The target was a bacterial cytoplasmic protein, or possibly one domain of it.

Target sequence: MTPEVSALDKALAKVCELCPVCLHARYHQQGVVFEFVRNVERDICPFCKAYERVHGKKSHERRQPCRR

Starting binder sequence: DFEEEMEEFMEFLEELFEELAKEPSLSKKAKRKVGTDISFFIHFEILYTAVKEGVDSLEEATRRLAKSKEFRERIKARFKEKLEEAKQQQQQQ

All structures, and all verdicts on how a change affected binding, were computed rather than measured.

With glutamine in place of the binder's Phe2, leucine in place of Phe9 and lysine in place of Glu18, predicted affinity stayed about level with the baseline, the starting design. Gln2 gave up the ring's packing on the target's Leu18 and Leu23, suggesting it was dispensable. Leu9 and Lys18 still reached target Pro20 and Val32, respectively. The baseline was kept.

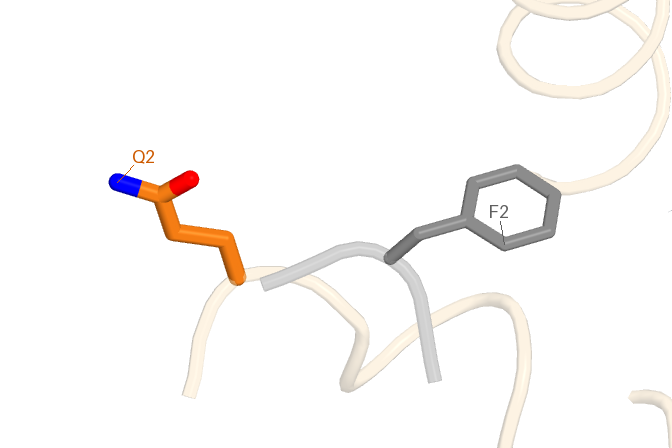
Glutamine in place of Phe2, with the old binder overlaid on the new pose and no target residue near enough to draw (close-ups show old side chains gray, new ones orange and target residues blue). The close-ups each come from a single predicted structure, whose polar contacts are dashed; some don't hold up in repeat predictions, and the text doesn't count them.

With glutamate in place of Met10 and alanine in place of Ser39, the binder was predicted to underperform the baseline. Met10 had covered the target's Pro20, Leu23 and His24, whereas Glu10 held only His24, with a hydrogen bond. Ala39 could not hydrogen-bond to target Glu41 as serine had. Either loss may have mattered.

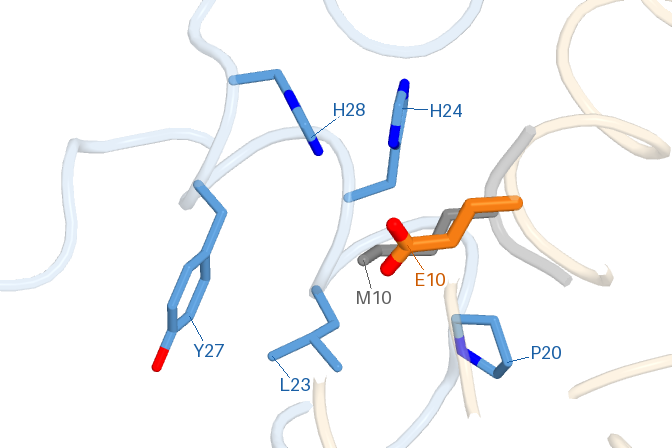
Glutamate in place of Met10, with target Pro20, Leu23, His24, Tyr27 and His28.

Serine in place of Glu14 and proline in place of Leu58, in the binder's first and third helices, left modelled binding about as it was. Ser14 lay against the target's His24, abandoning glutamate's hydrogen bonds to the backbone of Val32 and Val33. Pro58 traded target Val15 for Leu18. New packing elsewhere may have compensated, and the baseline stood.

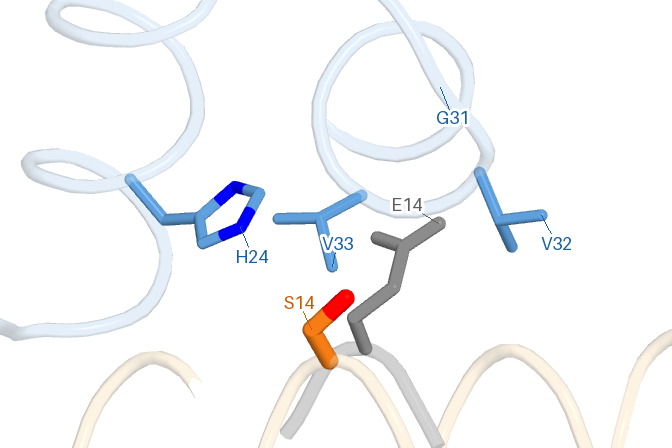
Serine in place of Glu14, with target His24, Gly31, Val32 and Val33.

Given methionine in place of Glu14 and leucine in place of Glu59, the modelled complex weakened. Met14 also lost the backbone hydrogen bonds and settled on the target's His24, while Leu59 only grazed target Leu18. Since serine had lost the same bonds without an overall penalty, they did not explain the decline alone.

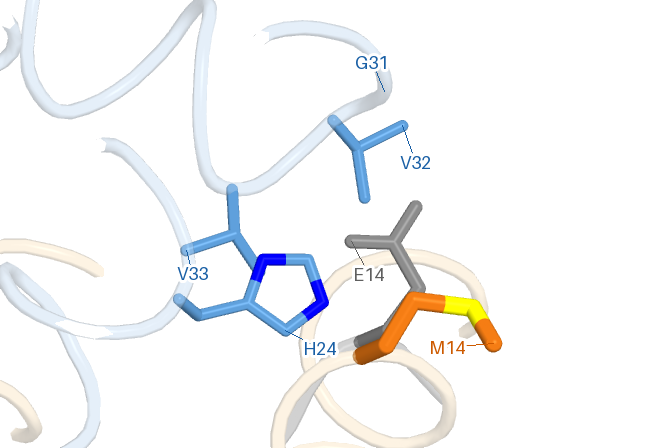
Methionine in place of Glu14, with target His24, Gly31, Val32 and Val33.

Glutamine in place of Leu58 and asparagine in place of Glu59, set against the baseline, gave roughly a tie in predicted binding. Gln58 moved from the target's Lys14 and Val15 to Leu18, and Asn59 left Leu18 to hydrogen-bond with Lys14. This edge seemed to tolerate polar side chains, but neither was adopted.

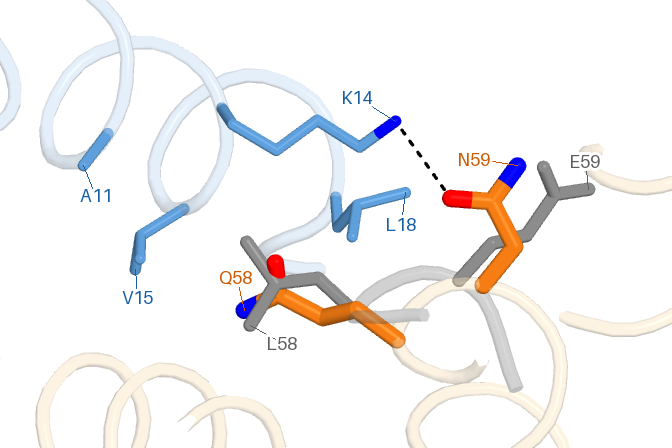
Glutamine in place of Leu58 and asparagine in place of Glu59, with target Ala11, Lys14, Val15 and Leu18.

Predicted affinity fell sharply with leucine in place of Phe17 and glutamate in place of Phe40. The variant could not be placed reliably on the target. Phe17 had rested on the target's Val32, Val33 and Phe36, and Phe40 on Cys45 and Pro46. Shrinking one ring and replacing the other with a charge probably suited these nonpolar patches poorly.

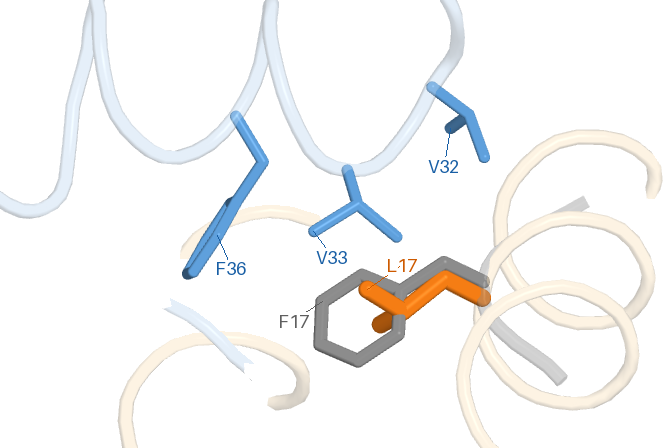
Leucine in place of Phe17, with target Val32, Val33 and Phe36.

Carrying leucine in place of Phe9, serine in place of Thr36 and proline in place of Ser39, the binder trailed the baseline in prediction. Leu9 still met the target's Pro20, but Ser36 scarcely reached Ile44, which threonine had packed against. Pro39 touched target Val21, Phe36 and Glu41 without serine's hydrogen bond, and may have strained the binder's second helix.

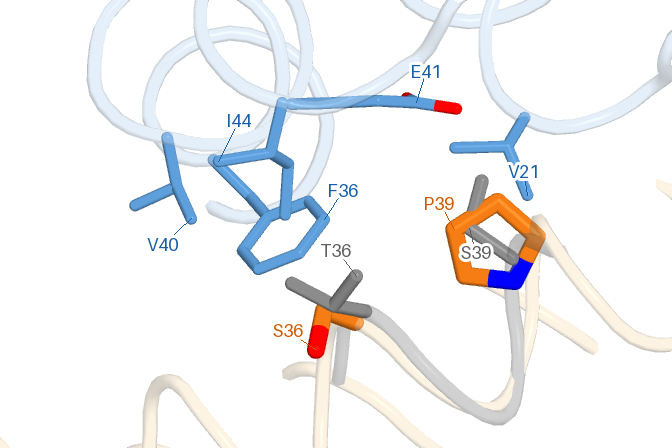
Proline in place of Ser39 and serine in place of Thr36, with target Val21, Phe36, Val40, Glu41 and Ile44.

Phenylalanine in place of Met6 and glutamine in place of Glu14, both in the binder's first helix, weakened predicted binding. Gln14 exchanged the backbone hydrogen bonds for one to the target's His24. Phe6 kept target Leu23 but lost Pro20, as did the binder's Met10, so the rigid ring perhaps fitted less well than flexible methionine.

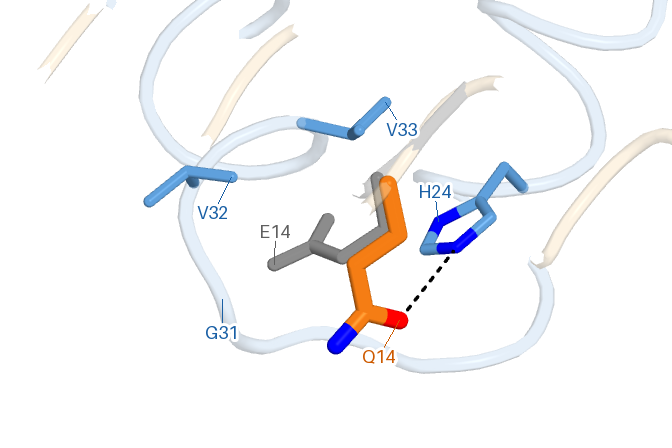
Glutamine in place of Glu14, with target His24, Gly31, Val32 and Val33.

With leucine in place of His43 and tyrosine in place of Ile46, the modelled complex weakened greatly and had no dependable binding position. His43 had sat among the target's Val15, Cys19 and Phe47, with Ile46 also on Cys19. Losing the flat histidine ring or crowding this spot with tyrosine could have been responsible.

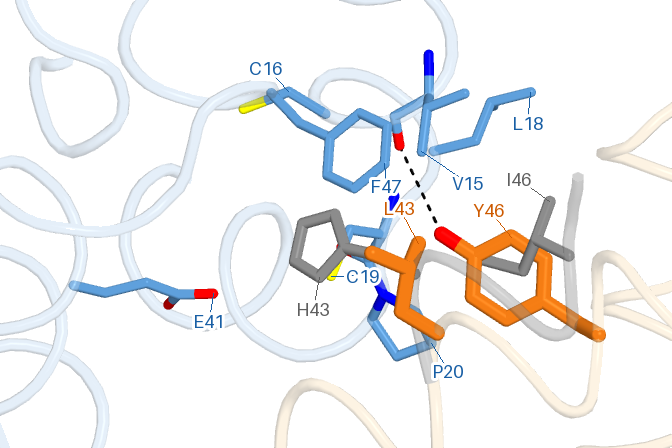
Leucine in place of His43 and tyrosine in place of Ile46, with target residues including Val15, Cys19 and Phe47.

Between the baseline and a variant with leucine in place of Phe17, tyrosine in place of Phe40 and methionine in place of Phe44, the predicted advantage lay heavily with the baseline. Tyr40 and Met44 both met the target's Phe47, but Leu17 retained only Val33, losing Val32 and Phe36. This second steep drop with Leu17 suggested that the ring mattered there.

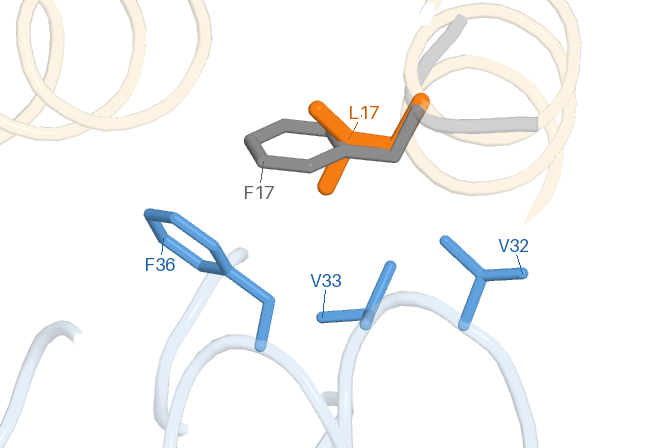
Leucine in place of Phe17, with target Val32, Val33 and Phe36.

Predicted affinity increased with alanine in place of Leu13 and methionine in place of Thr36. Ala13 largely withdrew from the target's Pro20 and Val21. However, where threonine had touched only target Ile44, Met36 stretched across Phe36, Val40, Glu41 and Cys45. Its long, flexible side chain plausibly filled unused space, though it was not tested alone. This variant became the baseline.

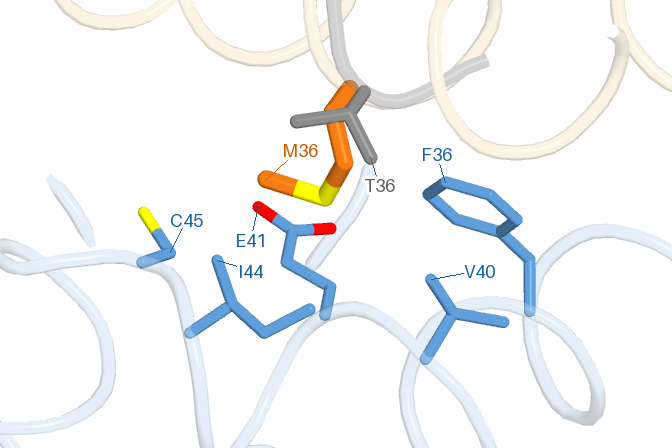
Methionine in place of Thr36, with target Phe36, Val40, Glu41, Ile44 and Cys45.

With leucine in place of Phe9 and methionine in place of Phe40, the binder was predicted to outperform the new baseline. Leu9 preserved the contact with the target's Pro20. Met40 kept target Cys45 and swapped Pro46 for Phe47, while the binder's Met36 gained target Ile44. The neighbouring methionines may have moulded better to this largely nonpolar surface. Both changes were carried forward.

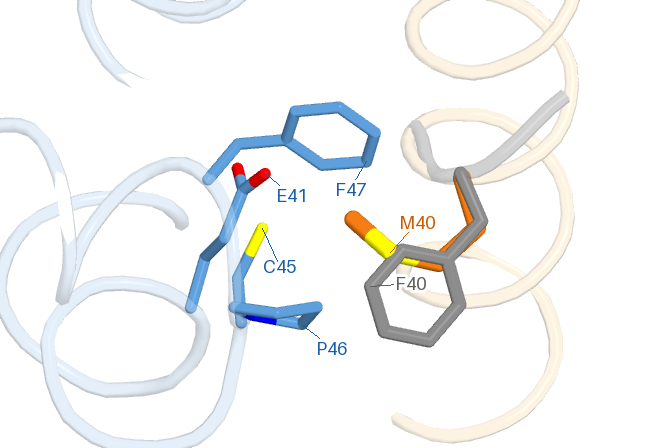
Methionine in place of Phe40, with target Glu41, Cys45, Pro46 and Phe47.

Lysine in place of Phe17, valine in place of Ile46 and alanine in place of Leu47, spanning two binder helices, greatly weakened predicted binding. No trustworthy complex emerged. In the baseline, Phe17 covered the target's Val21, Val33 and Phe36, while the other two together covered Val15, Cys19 and Phe47. Adding charge at one hydrophobic patch and trimming side chains at another probably undermined both.

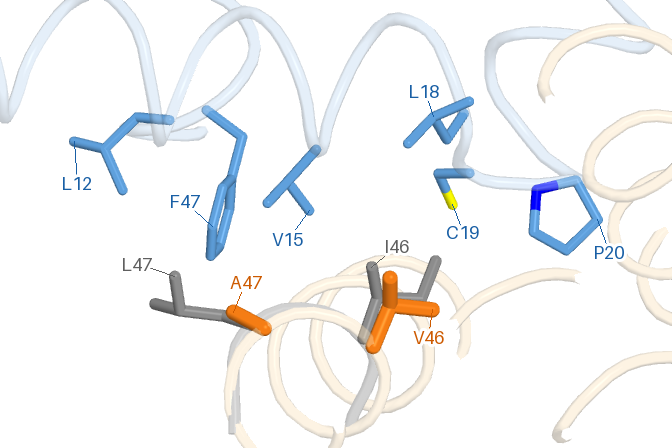
Alanine in place of Leu47 and valine in place of Ile46, overlaid on the earlier pose, with target residues including Val15, Cys19 and Phe47.

Owing to glutamate in place of Met10 and alanine in place of His43, the modelled complex weakened. This time Glu10 kept methionine's target partners, though its charge may have been unwelcome beside Pro20 and Leu23. Ala43 retained target Phe47 but lost Val15 and Cys19, and the binder's Ser39 lost its hydrogen bond to target Glu41.

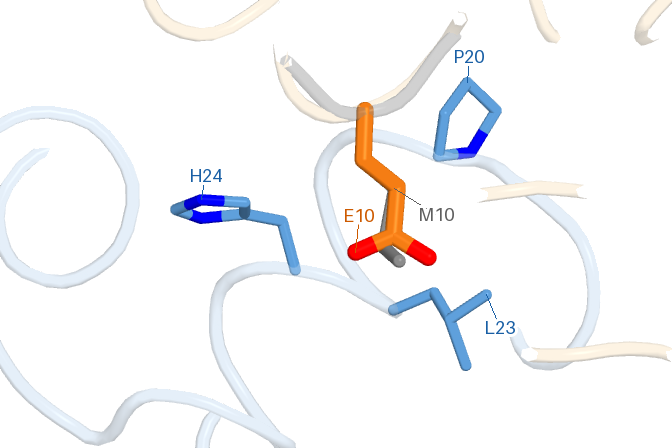
Glutamate in place of Met10, with target Pro20, Leu23 and His24.

Serine in place of Glu14, isoleucine in place of His43 and leucine's isomer isoleucine in place of Leu58 left a large predicted advantage to the baseline. Ser14 lacked the hydrogen bond that glutamate by then made to the target's His24. Ile43 and Ile58 kept their predecessors' partners, but binder Ser39, Ile42 and Phe44 lost contacts. Branched isoleucine at position 43 may have unsettled the second helix, though the contacts did not clearly explain so large a drop.

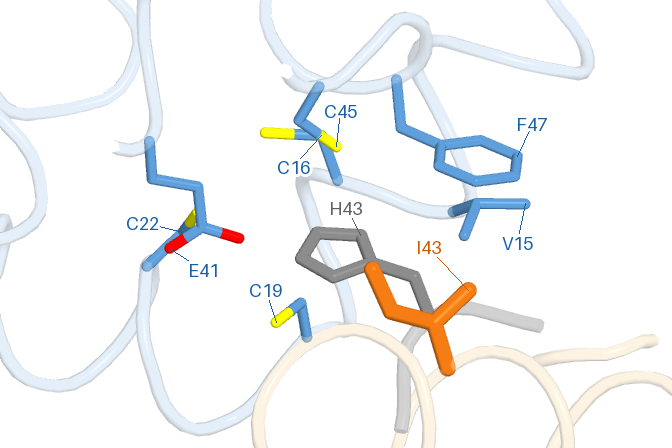
Isoleucine in place of His43, with target residues including Val15, Cys19, Glu41 and Phe47.

Predicted affinity rose over the baseline with serine in place of Asp1, lysine in place of Glu3 and alanine in place of Thr62. Ser1, like aspartate, stayed clear of the target, while Lys3 gained packing on the target's Tyr27. Ala62 remained on target Leu18, and its smaller size perhaps allowed a closer approach, since binder Ile46 now reached target Leu18 and binder Leu58 reached Ala11. All three changes were kept.

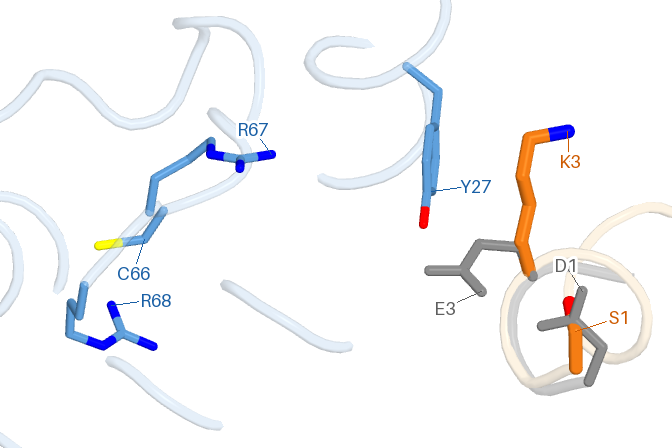
Lysine in place of Glu3 and serine in place of Asp1, with target Tyr27, Cys66, Arg67 and Arg68.

That variant was the best overall, predicted to bind far better than the start, with a confidently modelled interface. It had gained Ser1, Lys3, Leu9, Ala13, Met36, Met40 and Ala62.

Final binder sequence: SFKEEMEELMEFAEELFEELAKEPSLSKKAKRKVGMDISMFIHFEILYTAVKEGVDSLEEAARRLAKSKEFRERIKARFKEKLEEAKQQQQQQ

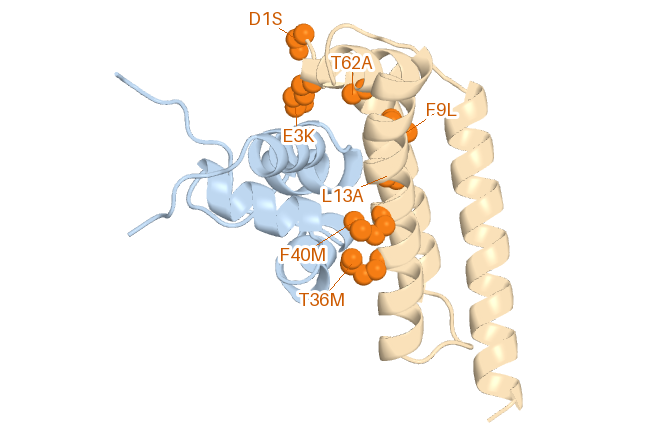
The final complex, with the target pale blue, the binder pale orange and side chains that differ from the start as orange spheres.

The predictions favored broad, mostly nonpolar coverage of this target, although changes always came in groups and individual credit remained an inference. On the binder's first helix, they favored an aromatic Phe17 against target Val21, Val33 and Phe36, and methionines at positions 6 and 10 over target Pro20 and Leu23. On the second, they favored flexible methionines at 36 and 40 around target Cys45, a hydrogen-bonding Ser39 facing target Glu41, and His43 with the aliphatic Ile46 and Leu47 over target Val15, Cys19 and Phe47. Binder positions 2, 18 and 58 appeared more forgiving, and Lys3 and a small Ala62 suited the edges. The changes to avoid were charge at binder positions 10, 17 or 40, proline at 39, and replacement of Phe17 or His43, all of which appeared only in variants predicted to bind worse.